# Editing a nanobody against an SRPBCC domain-containing protein

The starting design was a 119-residue nanobody (VHH) modelled against the strands and adjoining loops of an SRPBCC domain-containing protein from Micrococcaceae. All structures and binding outcomes here were computed, and none was checked by experiment.

Target sequence: MTDMPLFSHAPQDKPETDAQQPNTLVRVEAIVPVDILNACEGLVDYTDLWWPRNQRLSTDPEAQLVWDENSLFEIDEQGNVYLWGHNHGSEPPLKISILLENEAFPQHIATFTFTPHGAQSTRVDIRAEAPRPNHRITSSIWRDVLQSYSTFMGNRERAQRT

Starting nanobody: QVQLVESGGGLVQAGGSLRLSCAASGYIDSVVFMGWYRQAPGKERELVAGIFISSGRTYYADSVKGRFTISRDNAKNTVYLQMNSLKPEDTAVYYCAAIALGGTLERYWGQGTQVTVSS

Here is the predicted structure of the unmutated complex.
């Protein structure tokens, strides 16, 4: 003990307790065969068609994800509605950023950035972060998100060419 | 807090039509979804139709698709359910619900209105 203790008070010699932890961060990227307007549209207007099913909140296989203005919801066939999160400083068509606030992704920020990669292709980058280490902030999880999106955009582009 | 008042229920013959209304009052700025649910005797309450307030996107149970239409008055806090081609199996108490987003989602229910479809 370096300080003179008093019965009524514990020593206070420690540095300030850090109530805030550094964010855990993951980055993944892929190329999709559409321009940036279509890449952004595919991400926002068709979120339900590509977001991995095993990451959904409802066990109902018919549950749907829907954007309503600035909020992302999930609704199932029983009429249960789940909050997924909110628009978080998006700048369409260049950037879509989502603050995820649900049990699967507590306080996760997912940022999708769209960069032209030629006239008919787009580089899509995901930056996912959370305030603490989390089993959902891994390359595997966010590569799955990006892979599902990329597969959807590839299938959609092929269908539109026929 | 959100208060919901349903009206428009009643007795109708099979093949007939009814229009239900649900007026919302109170702190309605936080309402993000409104819908109609029904409960027949001995059955669980089920979604009939719903609408997201900002986008206007609608959802329908398979059993009512093509027969029922949910709509919202743009200037009012009122949601309607137009029920056409009614069948005896549509007989139930119809409840309006609203989902409000404050810190979390909160669901509010109306008192219910009886719809009876006779053959």
């Amino acid at each position: 003990m370096t300080d003179m203790p008093l019965f009524s008070h514990a020593p206070q010699d420690k540095p300030e307790t850090d109530a805030q932890q550094p964010n855990t961060l993951v980055r993944v990227e892929a190329i999709v065969p559409v321009d940036i307007l279509n890449a952004c549209e595919g991400l926002v207007d068709y979120t339900d068609l590509w977001w991995p099913r095993n990451q959904r909140l409802s066990t109902d296989p018919e549950a749907q994800l829907v954007w309503d203005e600035n909020s992302l919801f999930e609704i199932d066939e029983q009429g249960n509605v789940y909050l997924w999160g909110h628009n978080h400083g998006s700048e369409p068509p260049l950037k879509i950023s989502i603050l995820l606030e649900n049990e699967a992704f507590p306080q996760h920020i997912a940022t999708f950035t769209f960069t032209p990669h030629g006239a008919q292709s787009t580089r899509v980058d995901i930056r996912a972060e959370a305030p603490r280490p989390n089993h959902r902030i891994t390359s595997s999880i966010w590569r799955d998100v990006l892979q599902s999106y990329s597969t959807f955009m590839g299938n959609r582009e092929r269908a539109q060419r026929t | 807090q959100v208060q919901l008042v349903e009206s428009g229920g009643g007795l109708v013959q099979a093949g007939g039509s009814l229009r239900l209304s649900c007026a919302a009052s109170g702190y309605i700025d936080s309402v993000v979804f409104m819908g109609w649910y029904r409960q027949a005797p001995g059955k669980e309450r089920e979604l009939v139709a719903g609408i997201f307030i900002s986008s206007g996107r609608t959802y329908y149970a398979d059993s009512v698709k093509g027969r029922f239409t949910i709509s919202r008055d743009n200037a009012k806090n009122t949601v309607y359910l137009q029920m056409n081609s009614l069948k005896p199996e549509d007989t139930a108490v119809y409840y309006c619900a609203a989902i409000a987003l404050g810190g979390t989602l909160e669901r509010y229910w109306g008192q219910g209105t009886q719809v009876t479809v006779s053959s």

Numbering is sequential along each chain, without an antibody scheme. The binder's Val32 and Phe33 in CDR1 and Phe52 in CDR2 covered a hydrophobic patch formed by target Val66, Phe73, Ile75 and Val81. CDR2 also hydrogen-bonded to target Asp68 and Glu69, while CDR3 lay against target Val81, Tyr82 and Leu83. Framework residues Tyr37 and Leu47 met target Gly79. Each step edited the best design so far, called the parent.

## 1. Gly56→Asp and Leu105→Val

Gly56 in CDR2 had no stable target contact, while Leu105 in CDR3 rested on target Val81, Tyr82 and Leu83. The predicted affinity conferred by these edits trailed the parent's by far, and they were dropped. No reliable pose emerged. Valine may have been too short, or aspartate repelled by the acidic target residues near CDR2.

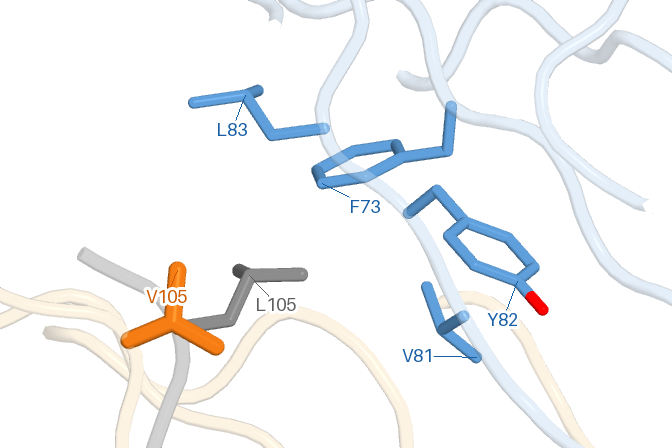
Leu105→Val overlaid on the parent's pose near target Phe73, Val81, Tyr82 and Leu83, with the old side chain gray, the new one orange and target residues blue. Each close-up shows one of several predicted models, with close polar atoms joined by dashes; the discussion ignores those that don't recur across predictions.

## 2. Phe52→Ile and Ile53→Pro

Phe52 contacted target Val66, Asp68, Phe73 and Ile75, whereas Ile53 only grazed Asp68. In predicted binding, the variant was severely impaired and was discarded. It could not be placed with confidence, perhaps because isoleucine covered less surface than the ring or proline distorted CDR2.

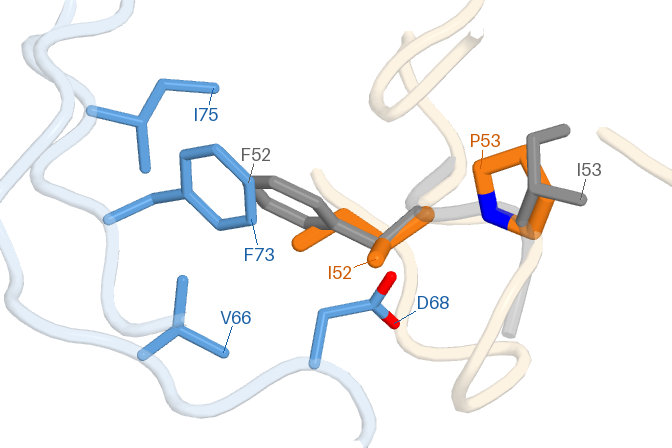
Phe52→Ile and Ile53→Pro overlaid on the parent's pose near target Val66, Asp68, Phe73 and Ile75.

## 3. Arg57→His and Leu101→Phe

Arg57 in CDR2 lay against target Val66, and Leu101 in CDR3 brushed target Ser71, Phe73, Leu83 and His86. Set against the parent, the variant was a far weaker predicted binder and was rejected. Its pose was uncertain; either rigid ring may have fitted poorly where a more flexible side chain had been.

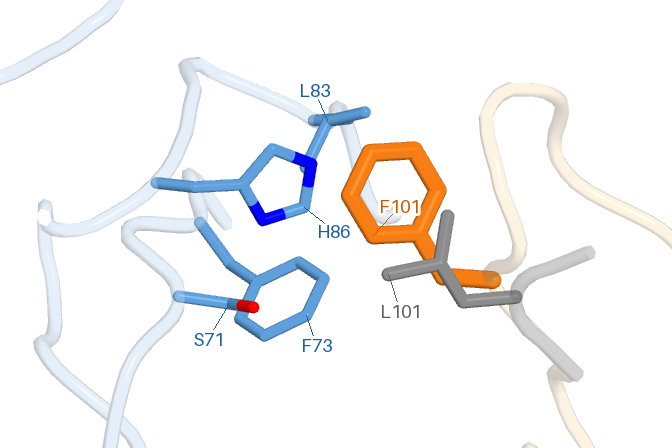
Leu101→Phe overlaid on the parent's pose near target Ser71, Phe73, Leu83 and His86.

## 4. Ser55→Pro and Gly56→Phe

In CDR2, Ser55 hydrogen-bonded to target Asp68 through both backbone and side chain, while Gly56 lacked a steady contact. These edits seemed strongly unfavorable to modelled binding, so the parent stayed. No dependable pose was found. Proline has neither a hydroxyl nor a backbone NH to offer Asp68, a plausible cause, although phenylalanine's effect was not isolated.

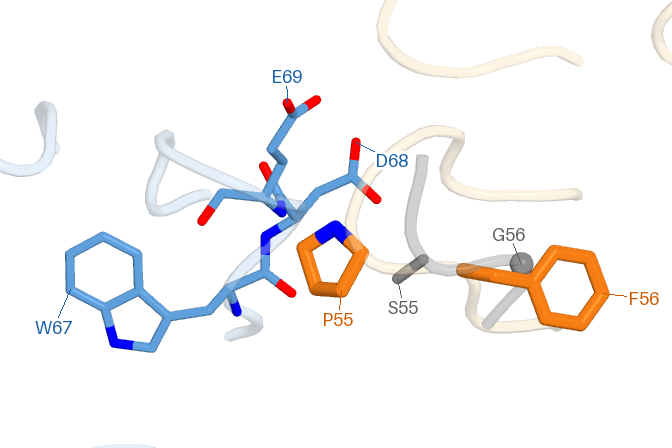
Ser55→Pro and Gly56→Phe overlaid on the parent's pose near target Trp67, Asp68 and Glu69.

## 5. Ser54→His and Gly56→Tyr

Ser54 in CDR2 touched and hydrogen-bonded to target Glu69; Gly56 had no regular partner. The pair was favorable for predicted binding and was carried forward.

His54 kept the Glu69 interactions and also lay against target Asp68, hydrogen-bonding to it through the binder's backbone. Phe52 gained contact with target Val81. Fuller engagement of the acidic pair probably helped, although Tyr56, which made no stable contact, may have contributed by shaping the loop.

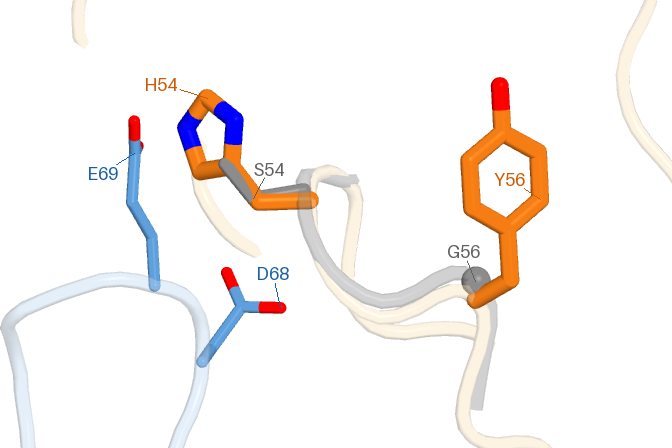
Ser54→His and Gly56→Tyr with target Asp68 and Glu69.

## 6. Phe33→Val and Phe52→Tyr

Phe33 covered target Ile75 and Val81, and Phe52 spanned target Val66, Asp68, Phe73, Ile75 and Val81. The resulting computed affinity fell far below the parent's, and neither edit was kept. The pose was unreliable. Valine may have left a gap, or tyrosine may have pushed a hydroxyl into nonpolar surroundings.

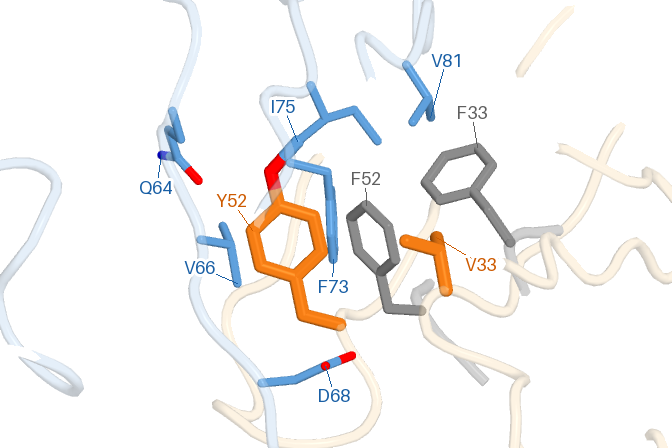
Phe33→Val and Phe52→Tyr with target Val66, Asp68, Phe73, Ile75 and Val81.

## 7. Ile53→Val and Ala100→Thr

Ile53 made glancing contact with target Asp68, and Ala100 in CDR3 had no consistent contact. Binding-wise, the variant was predicted to be improved, and it became the parent.

Val53 still only grazed Asp68, and Thr100 found no steady partner, but Leu101 now settled against target Leu83. The edited residues' contacts did not explain the gain; an indirect adjustment of the loops was possible.

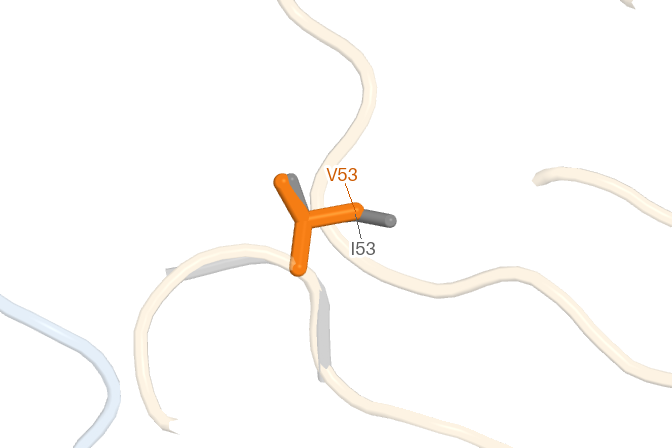
Ile53→Val, with no target residue close enough to be drawn.

## 8. His54→Lys and Gly102→Ile

His54 lay against target Asp68 and Glu69, its backbone hydrogen-bonded to Asp68. Gly102 in CDR3 had no stable contact. Compared with the parent, the variant was a weaker predicted binder and was set aside.

Lys54 preserved those interactions and added a salt bridge to Glu69, while Ile102 made no lasting contact. The contacts therefore did not explain the loss. Immobilizing lysine may have been costly, or CDR3 may have needed glycine's flexibility.

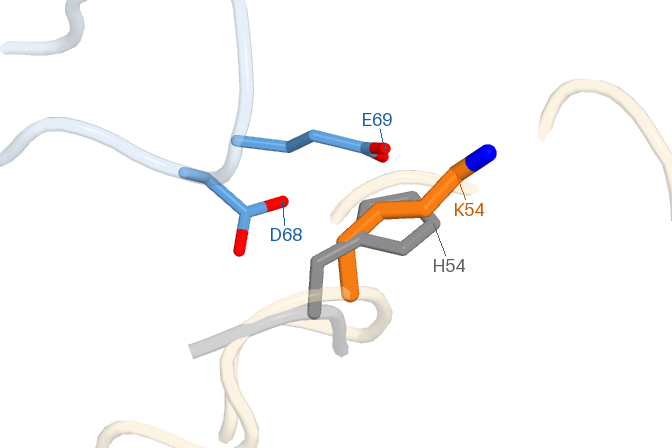
His54→Lys with target Asp68 and Glu69.

## 9. Leu101→Ser and Leu105→Phe

Leu101 rested on target Phe73, Leu83 and His86, and Leu105 on target Val81, Tyr82 and Leu83. Placed in the parent, these edits appeared highly unfavorable to computed binding and were dropped. No trustworthy pose resulted. Serine may have sacrificed hydrophobic contact, or phenylalanine crowded the target strand.

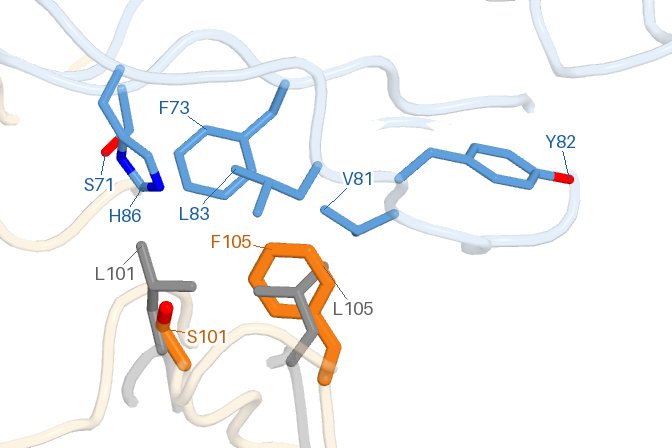
Leu101→Ser and Leu105→Phe with target Phe73, Val81, Tyr82, Leu83 and His86.

## 10. Phe52→Lys and His54→Asn

Phe52 covered the target's hydrophobic patch, and His54 adjoined target Asp68 and Glu69. The pair was very unfavorable for predicted binding and was rejected. Placement was uncertain. Burying lysine's charge could have been costly despite the nearby Asp68, and asparagine offered less surface than histidine.

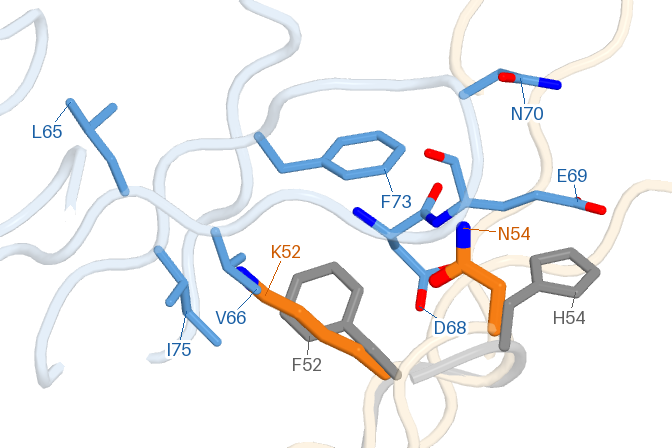
Phe52→Lys and His54→Asn overlaid on the parent's pose near target Val66, Asp68, Glu69, Phe73 and Ile75.

## 11. Phe33→Val and Ser55→Asn

Phe33 contacted target Ile75 and Val81, while Ser55 touched and hydrogen-bonded to target Asp68. The expected affinity with these edits lagged far behind that of the parent, which was retained. No convincing pose emerged. Val33 had now appeared in two large losses, suggesting the ring mattered, although asparagine could also have disrupted the bonds to Asp68.

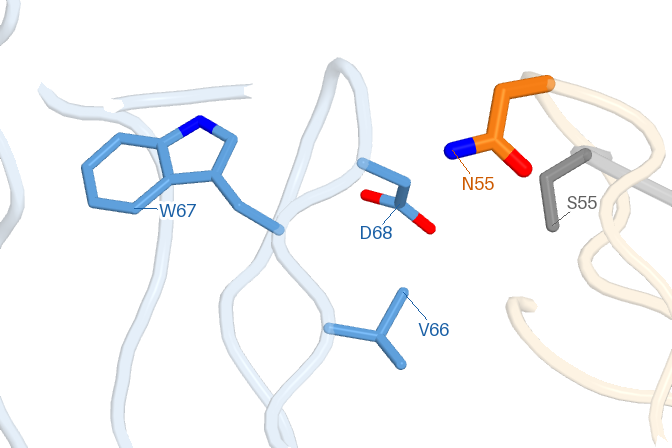
Ser55→Asn with target Val66, Trp67 and Asp68.

## 12. Tyr59→Trp and Leu105→Ile

Tyr59 in CDR2 lay on target Gln64 and Ile75, and Leu105 on target Val81, Tyr82 and Leu83. The variant's modelled binding was greatly impaired, and it was discarded. Although both edits preserved chemical class, the pose was unresolved. Shape may have mattered, through either tryptophan's bulk or isoleucine's branching near the backbone.

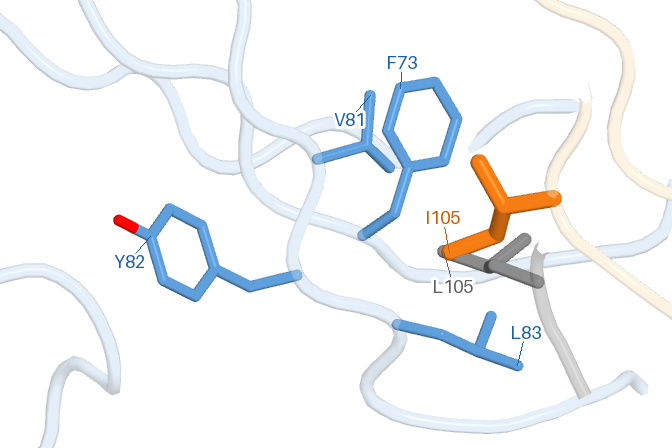
Leu105→Ile with target Phe73, Val81, Tyr82 and Leu83.

## 13. Phe52→Gly, Arg57→Lys and Leu101→Ala

Phe52 occupied the hydrophobic patch, Arg57 touched target Val66, and Leu101 met target Phe73, Leu83 and His86. Beside the parent, the variant was a much weaker predicted binder and was not kept. It had no well-defined pose, probably because glycine and alanine removed substantial nonpolar surface, although the edits' effects could not be separated.

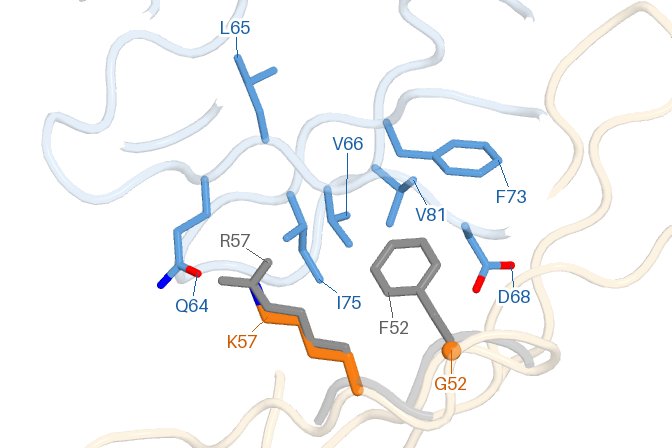
Phe52→Gly and Arg57→Lys overlaid on the parent's pose near target Val66, Asp68, Phe73, Ile75 and Val81.

## 14. Phe52→Glu and Leu101→Tyr

Phe52 touched target Asp68 as well as the hydrophobic patch; Leu101 contacted target Phe73, Leu83 and His86. These edits seemed sharply unfavorable to predicted binding, and the parent stood. The complex could not be modelled reliably. Glutamate would have brought negative charge beside Asp68 and onto nonpolar surface, and tyrosine may have been too large.

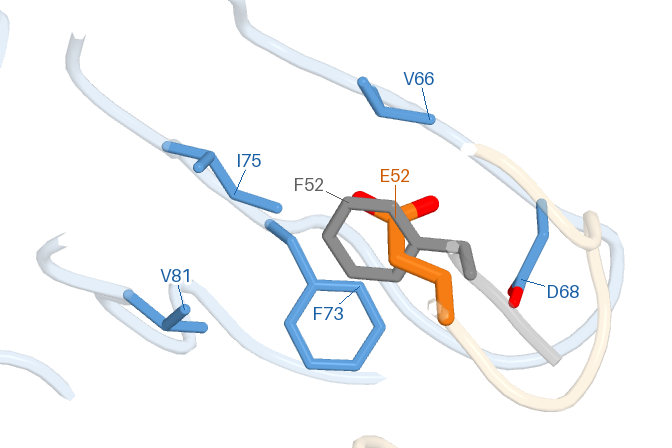
Phe52→Glu with target Val66, Asp68, Phe73, Ile75 and Val81.

## 15. Arg57→Thr, Tyr59→Phe and Arg107→Trp

Arg57 touched target Val66, Tyr59 met target Gln64 and Ile75, and Arg107 in CDR3 hydrogen-bonded to the backbone of target Gly79. Together the edits were favorable for computed binding and were kept.

Thr57 retained the Val66 contact, Phe59 added Val66 to its existing partners, and Trp107 exchanged the hydrogen bond for contact with target Val81. Phe52 lost contact with target Ile75. Broader nonpolar coverage probably outweighed these losses, but no single edit could be credited.

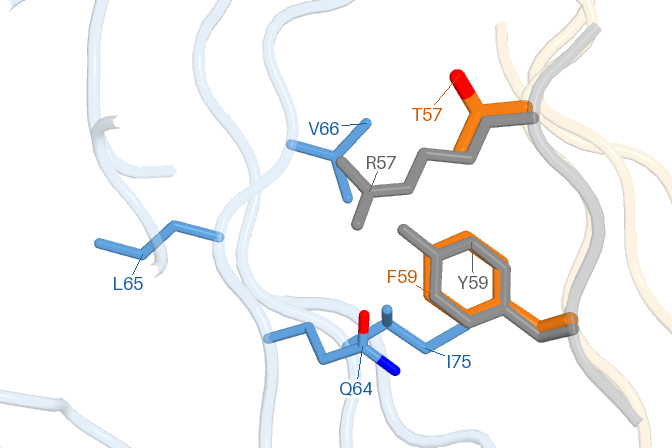
Arg57→Thr and Tyr59→Phe with target Gln64, Leu65, Val66 and Ile75.

## The resulting design and the target's preferences

The best design combined the edits of steps 5, 7 and 15. It had a confidently modelled interface and far better predicted binding than the start.

Final nanobody: QVQLVESGGGLVQAGGSLRLSCAASGYIDSVVFMGWYRQAPGKERELVAGIFVHSYTTFYADSVKGRFTISRDNAKNTVYLQMNSLKPEDTAVYYCAAITLGGTLEWYWGQGTQVTVSS

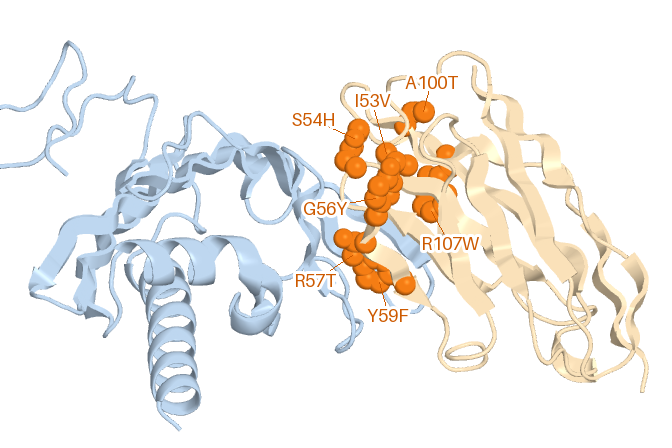
The final complex, with the target pale blue, the binder pale orange and side chains that differ from the start as orange spheres.

The predictions favored nonpolar coverage of target Val66, Phe73, Ile75, Val81 and Leu83. The binder supplied it mainly through phenylalanines at 33, 52 and 59, leucines at 101 and 105, and tryptophan at 107. At target Asp68 and Glu69, the favored partners were the hydrogen-bonding His54 and Ser55, while framework Tyr37 held the backbone of target Gly79.

Every variant replacing binder Phe33, Phe52, Ser55, Leu101 or Leu105 fared far worse, though always with other edits present. The predictions thus argued against shrinking, enlarging or adding polarity to those hydrophobic residues, disturbing Ser55, or assuming that a new salt bridge to target Glu69 would ensure a gain.